Interviewer: The target is a HAD family hydrolase from Actinomycetes: MTFGGGDYRAFAGAGRLLRDMEAGSWALVTANLRRRVEGRFRRLKLPIPPVIVDAESTTRGKPHPEPYLAAATALQVDPARCLVIEDSDSGVSAGIAAGMTVWSVNSSIPPSGSHRHFPALADATADIIRFVG

The starting antibody Fv, numbered sequentially along each chain, is: VH: DVQLQESGPSLVKPSQTLSLTCSVTGDSVSRGGWSWIRKFPGNRLEYMGYVGRGEITYYNPSLKSRISITRDTSKNQYYLDLNSVTTEDTATYYCANFALTYWGQGTLVTVSA VL: DIVLTQSPATLSVTPGNSVSLSCRASQSIKKVLHWYQQKSHESPRLLIKYASRSESGIPSRFRGRGRGTRFRLSINSVETEDFGMYFCQQSANGSVTFGGGTKLEIK

In silico complex, binder last:
Amino acid sequence: MTFGGGDYRAFAGAGRLLRDMEAGSWALVTANLRRRVEGRFRRLKLPIPPVIVDAESTTRGKPHPEPYLAAATALQVDPARCLVIEDSDSGVSAGIAAGMTVWSVNSSIPPSGSHRHFPALADATADIIRFVG
Amino acid sequence: DVQLQESGPSLVKPSQTLSLTCSVTGDSVSRGGWSWIRKFPGNRLEYMGYVGRGEITYYNPSLKSRISITRDTSKNQYYLDLNSVTTEDTATYYCANFALTYWGQGTLVTVSA
Amino acid sequence: DIVLTQSPATLSVTPGNSVSLSCRASQSIKKVLHWYQQKSHESPRLLIKYASRSESGIPSRFRGRGRGTRFRLSINSVETEDFGMYFCQQSANGSVTFGGGTKLEIK
């Protein structure tokens, strides 16, 4: 399981979902720096991601697949069995290029190429649990 | 169950290309990523790289100029080519899935004049 | 590159006794450290993921712990089937490296 996206503070239900995920079963892929993301997660009282692929972790960013492949490597999970949750066109493109299943959320215009789209993360949580399940 | 089996020559001369095949059963090479790892005399393991969907590859930087990992989905196989070998490339070569949970039995390749 | 240093290189033990194997990383890898066993003439077998998460089917006498730069694999009451090589492996930051191994042998 791999989560991507830039603005994690606005996602309804994210805290409960992330606390229910097993350690080592998910990663955060972000264009931000690790230390900024960890600080933000603490302030929002969210579980610190077990794996963070940040701006300094790779040489090529989204839409290049490198960030998601780095996450899959760290999780040691085949990309073909990974789920990407994304809210951006570049993130969806990166996940697709990595050979992963990609569901888009929280965007005003559904990104092209995602396998499924949900208006909000809360709408996807039951399906996410079933996918990883 | 997924099974992987290495095949290829056991002896290669210096400066030649080492070429190995991994045959996969119980899963499709077209789905997912597939790795090569080697174990040197003295038990040192080195991750060499992988090939995945869309022919996307990762190569260990120490091998980047000499290594090529490719696949043939119609044969359900993937391959290792290591160019310009020296005696320091003598090792047991393993194929494995991306997650490193299924490994082949390994094949010893000796590089010798 | 992240270097993993395993110690001791060889560990001799009488079956029934307990042992602890060490793996040290050259920089923090948080918990992204995995343990493998390789017996003679066999392929590596994944025992522990993420420092402490046992794979399915692994005997409970194998336990991993650690985070950051220091990791240990404990084997309580070593059995004769446990002798062989043990490797740690990290996958942090998109790279994959292995430790030099610890040989567990009968005393």

Designer: Every structure and outcome here is computed, with designs judged by a score of the predicted interface and nothing measured at the bench.

Interviewer: The first round is VL V32D, in CDR-L1, where the valine rests against target A74. What happens?

Designer: It brings a large predicted loss, and the model finds no reliable binding pose. A carboxylate is probably costly to bury against an alanine's methyl group.

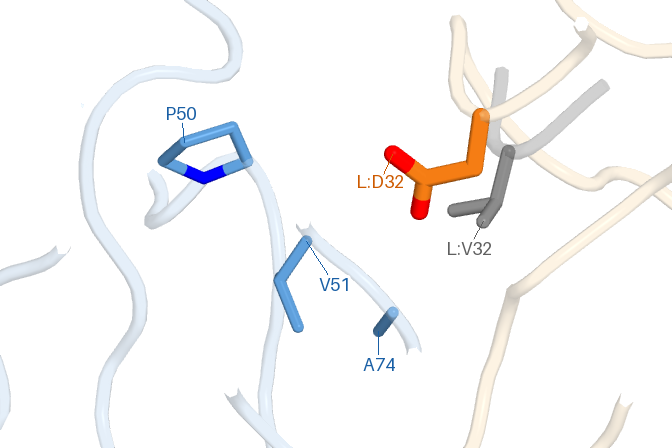
VL V32D near target P50, V51 and A74, with the old side chain gray, the new one orange and target residues blue. Dashes in these pictures mark polar contacts in a single prediction; the text follows the consensus of the predictions, so the two can differ.

Interviewer: Next is VH G32S, in CDR-H1. The glycine only grazes target D78 and A80.

Designer: The score is essentially unchanged, so we keep glycine. The serine hydrogen-bonds to target D78 and contacts form with L69 and G24, but VL V32 and VL S91 lose contacts with target A74 and T73, respectively. These shifts may cancel out.

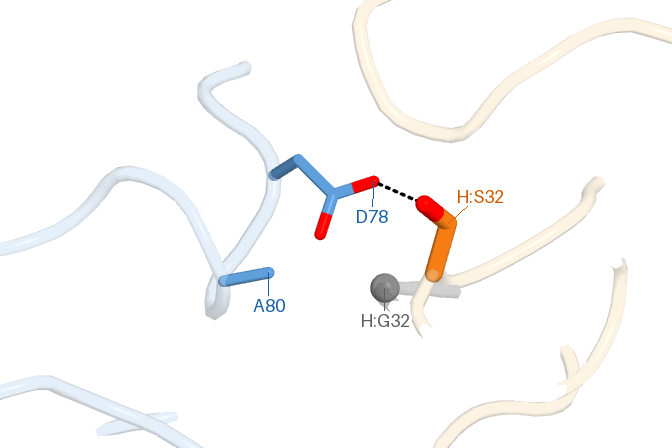
VH G32S with target D78 and A80.

Interviewer: What about VL K30G? This CDR-L1 lysine forms a salt bridge with target E38, though it also lies near the positive R34.

Designer: Predicted affinity is lower, and the pose becomes uncertain. The salt bridge seems worth more than the nearby repulsion costs, although glycine may also loosen the loop.

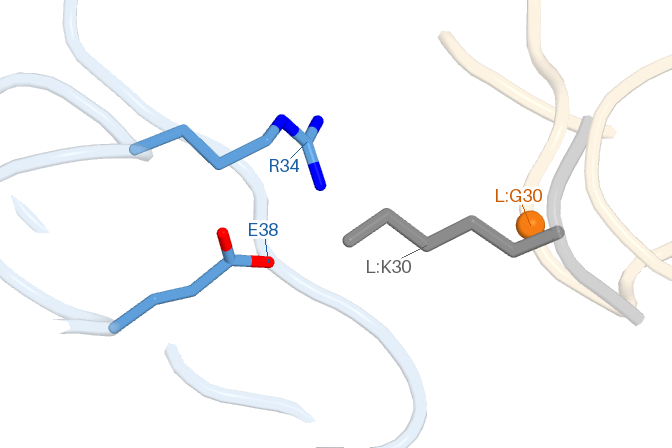
VL K30G with target R34 and E38.

Interviewer: VL Q89N shortens a CDR-L3 side chain that hydrogen-bonds to target Q76.

Designer: That design is far inferior by the score, with no dependable pose. Asparagine keeps the amide but is one carbon shorter, so it probably cannot reach Q76.

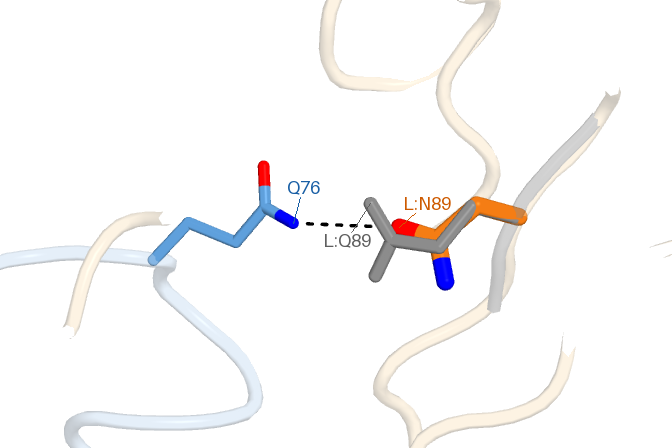
VL Q89N with target Q76.

Interviewer: Back at the glycine skimming target D78 and A80, how does VH G32I fare?

Designer: It is a predicted loss, and the model cannot place the antibody with confidence. Since serine is tolerated, I infer that a small polar group fits beside D78, while a branched hydrophobic one does not.

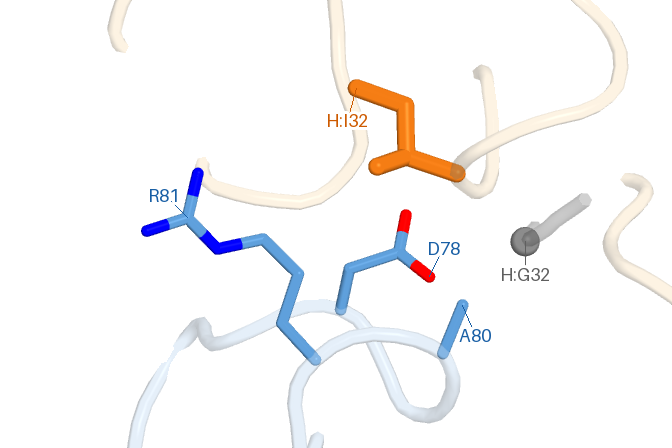
VH G32I with target D78, A80 and R81.

Interviewer: VH R31D reverses a charge in CDR-H1. The arginine makes only glancing contact with target D78 and A80.

Designer: Predicted affinity falls, and no clear pose emerges. Such faint contacts explain little, though an acid may be repelled by target D78 from a distance.

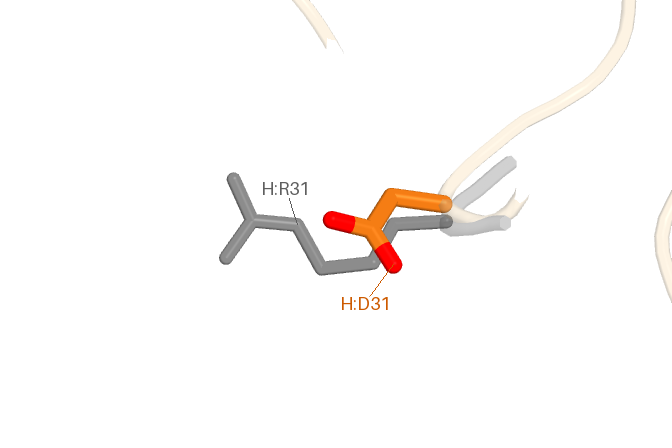
VH R31D, with no target residue near enough to draw.

Interviewer: Then comes VL Y50K, in CDR-L2. The tyrosine lies against target G24, V51 and L75 and hydrogen-bonds to the backbone of A74 and L75.

Designer: The predicted loss is large, leaving no trustworthy pose. A flexible, charged lysine probably cannot replace a flat ring that covers nonpolar surface while holding its hydroxyl toward the backbone.

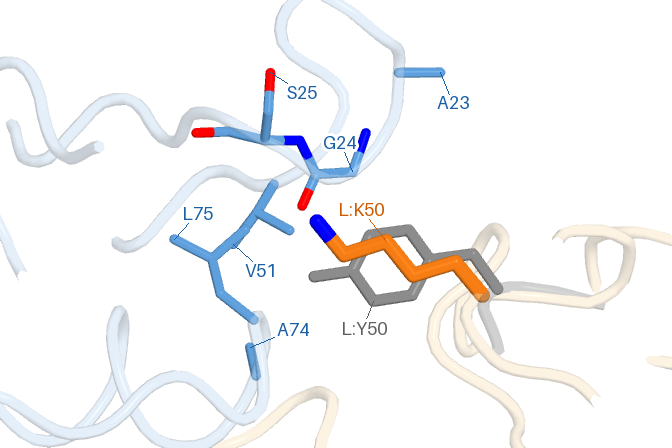
VL Y50K overlaid on the earlier design's pose, with target A23, G24, S25, V51, A74 and L75.

Interviewer: And VH R31E, replacing the arginine at the fringe of target D78 and A80 with a longer acid?

Designer: It too is inferior by the score, with an unresolved pose. Both acids give a loss, which suggests that charge matters here more than length.

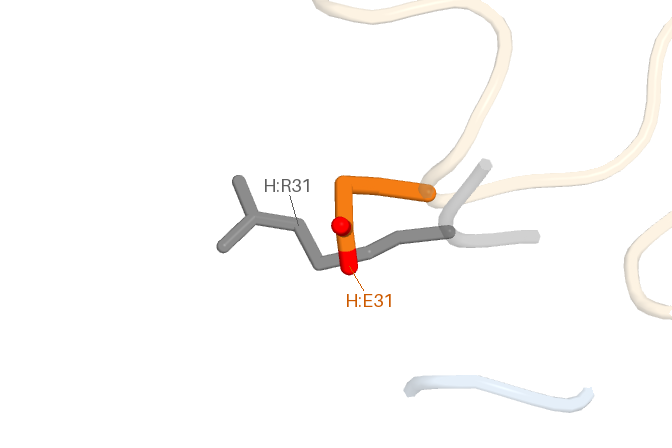
VH R31E, with no target residue within drawing range.

Interviewer: VH Y50I changes a CDR-H2 tyrosine that just brushes target L69 and T73.

Designer: Predicted affinity is much lower, and the model settles on no convincing pose. Those light contacts do not account for it. The ring may support neighboring binder loops.

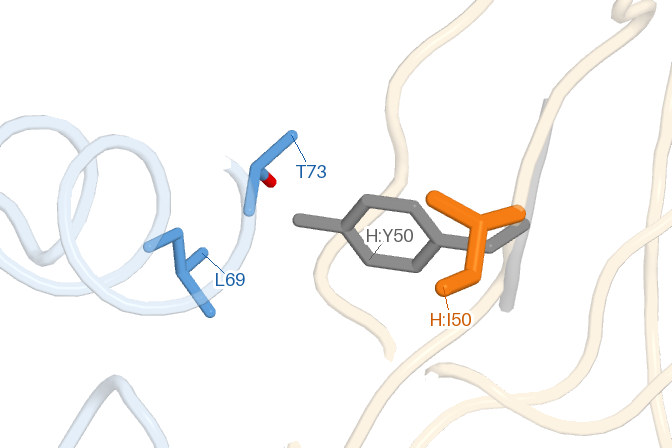
VH Y50I superimposed on the earlier design's pose, with target L69 and T73.

Interviewer: What does VL S91G do? This CDR-L3 serine hydrogen-bonds to the backbone of target T73 and A74 and sits against T73 and Q76.

Designer: It gives a predicted gain and becomes the best design so far. Glycine hardly contacts T73, A74 or nearby A70, but VL H34 gains a hydrogen bond to target Q76. VL K30 eases away from target R34, and VL R53 loses its bond to the backbone of target A23. Removing the side chain may let the antibody settle more closely around Q76.

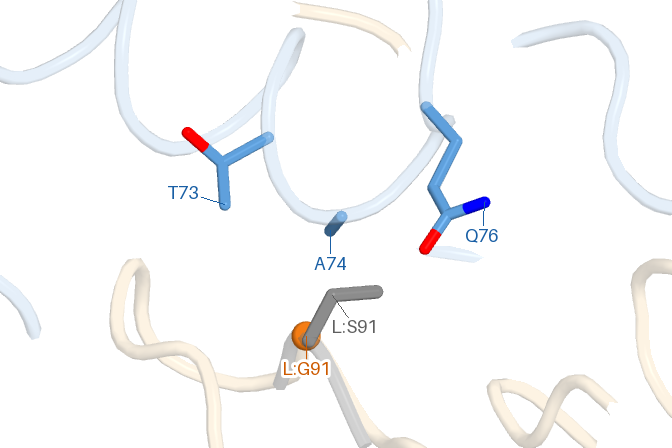
VL S91G with target T73, A74 and Q76.

Interviewer: On that background comes VH R53Q, in CDR-H2, where the arginine leans on target G99.

Designer: This one is superior by the score, so we carry it forward too. Glutamine lies against the same G99, so the contacts do not explain the gain. A neutral side chain may be easier to bury where the arginine has no salt bridge.

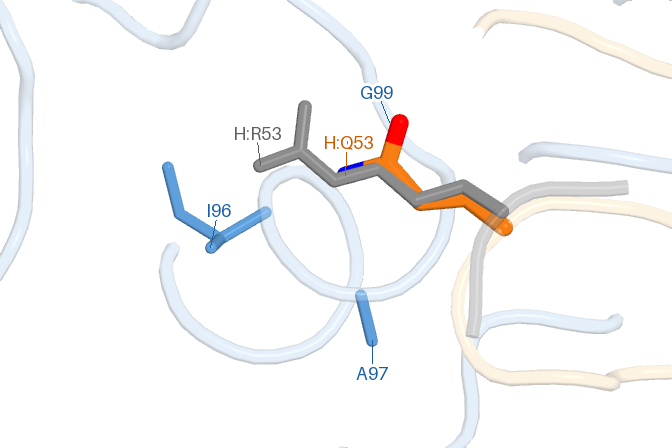
VH R53Q with target I96, A97 and G99.

Interviewer: Now the other chain, with VL R53E. In the best design so far, this CDR-L2 arginine forms a salt bridge with target E22 and again bonds to the A23 backbone.

Designer: The result is a predicted loss, so arginine stays. Glutamate puts a negative charge beside E22, and VL K49 loses its packing and backbone hydrogen bond with target Q76. Turning attraction into repulsion is the likely cause.

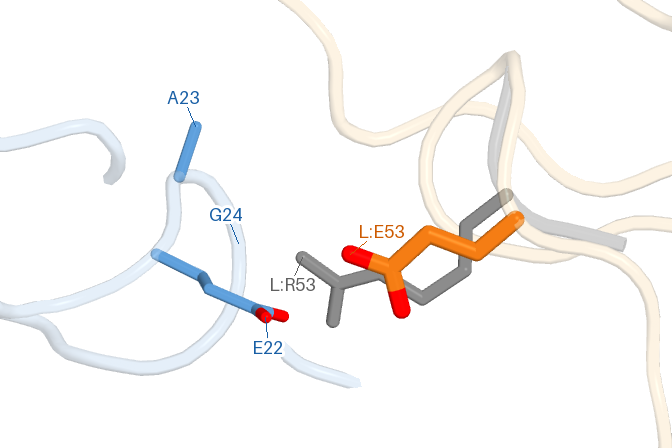
VL R53E with target E22, A23 and G24.

Interviewer: VH G33L adds a side chain in CDR-H1, where the glycine currently makes faint contact with target D78 and P79.

Designer: Predicted affinity drops sharply, with no credible pose, and we keep glycine. Leucine probably crowds a spot where the binder's backbone needs to approach the target.

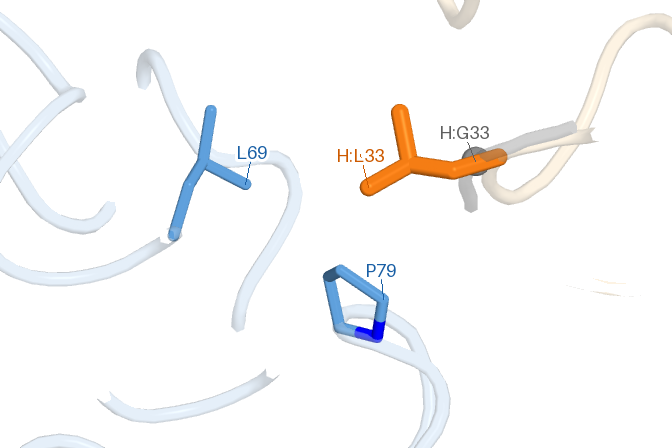
VH G33L with target L69 and P79.

Interviewer: How about VH G52I? This CDR-H2 glycine has no consistent contact with the target.

Designer: Predicted affinity is higher, making this the best design so far. Isoleucine nestles against target L69 and A98. VH G33 regains the backbone hydrogen bond to target D78 that it has in the starting design, while VH A99 loses contact with target V77. The new side chain appears to fill an empty hydrophobic space.

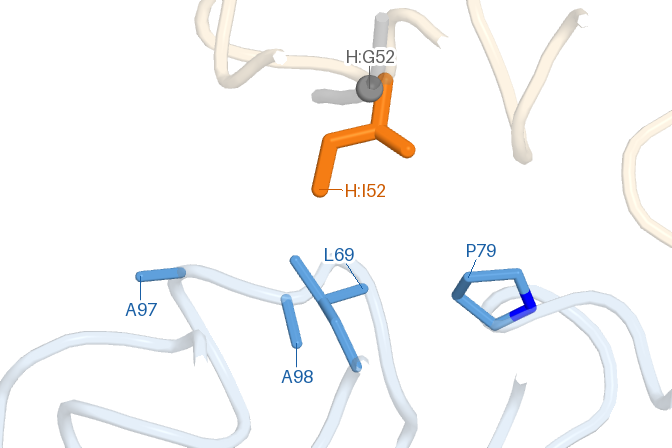
VH G52I with target L69, P79, A97 and A98.

Interviewer: VL G91R replaces the glycine lying lightly against target A70, T73 and A74.

Designer: It is far inferior by the score, so glycine stays. Arginine presses against target T73 and Q76, hydrogen-bonding to the backbone of the first and to the second. However, VH Y50, VH I52 and VL H34 lose their packing with target L69, A98 and Q76, respectively. Glycine ranks above both serine and arginine, suggesting that a side chain here gains local bonds at the expense of the wider fit.

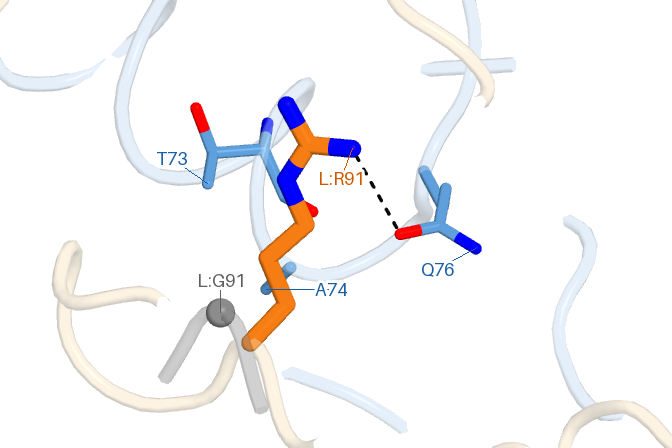
VL G91R with target T73, A74 and Q76.

Interviewer: Which design is best overall?

Designer: The one combining VL S91G, VH R53Q and VH G52I. It shows a large predicted gain over the start, although confidence in its modelled interface is only moderate.

Its sequence is: VH: DVQLQESGPSLVKPSQTLSLTCSVTGDSVSRGGWSWIRKFPGNRLEYMGYVIQGEITYYNPSLKSRISITRDTSKNQYYLDLNSVTTEDTATYYCANFALTYWGQGTLVTVSA VL: DIVLTQSPATLSVTPGNSVSLSCRASQSIKKVLHWYQQKSHESPRLLIKYASRSESGIPSRFRGRGRGTRFRLSINSVETEDFGMYFCQQGANGSVTFGGGTKLEIK

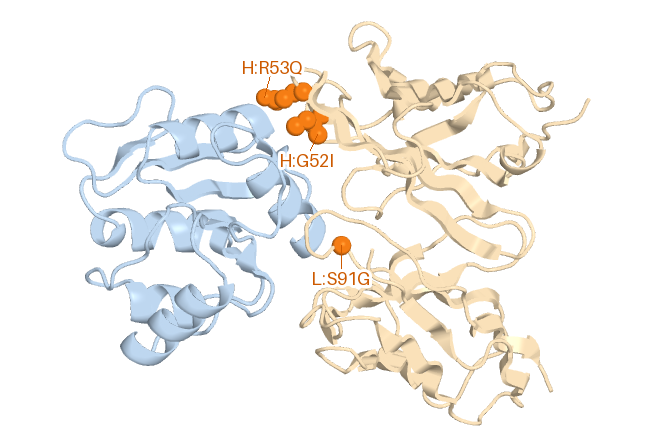
The whole final complex, with the target pale blue, the binder pale orange and side chains that differ from the start as orange spheres.

Interviewer: What does this target want from a binder?

Designer: The predictions favor a polar network around target Q76, built from VL H34, Y36, K49 and Q89 and the backbone of VH A99, with glutamine's full reach at VL 89. They favor nonpolar packing around it: VL V32 on target A74, VL Y50 on G24 and V51, VH Y50 on L69, and VH I52 on L69 and A98. VH F98 covers target A72, T73 and V77 through P79, and VH I56 meets P65, though neither is varied here.

Positive side chains are preferred at VL 30 and VL 53, facing target E38 and E22, while neutral glutamine suits VH 53 beside G99. Glycine is favored at VL 91 and VH 33, and glycine or serine at VH 32. The predictions argue against bulk at those three positions, acids at VH 31, VL 32 and VL 53, and giving up the ring at position 50 of either chain.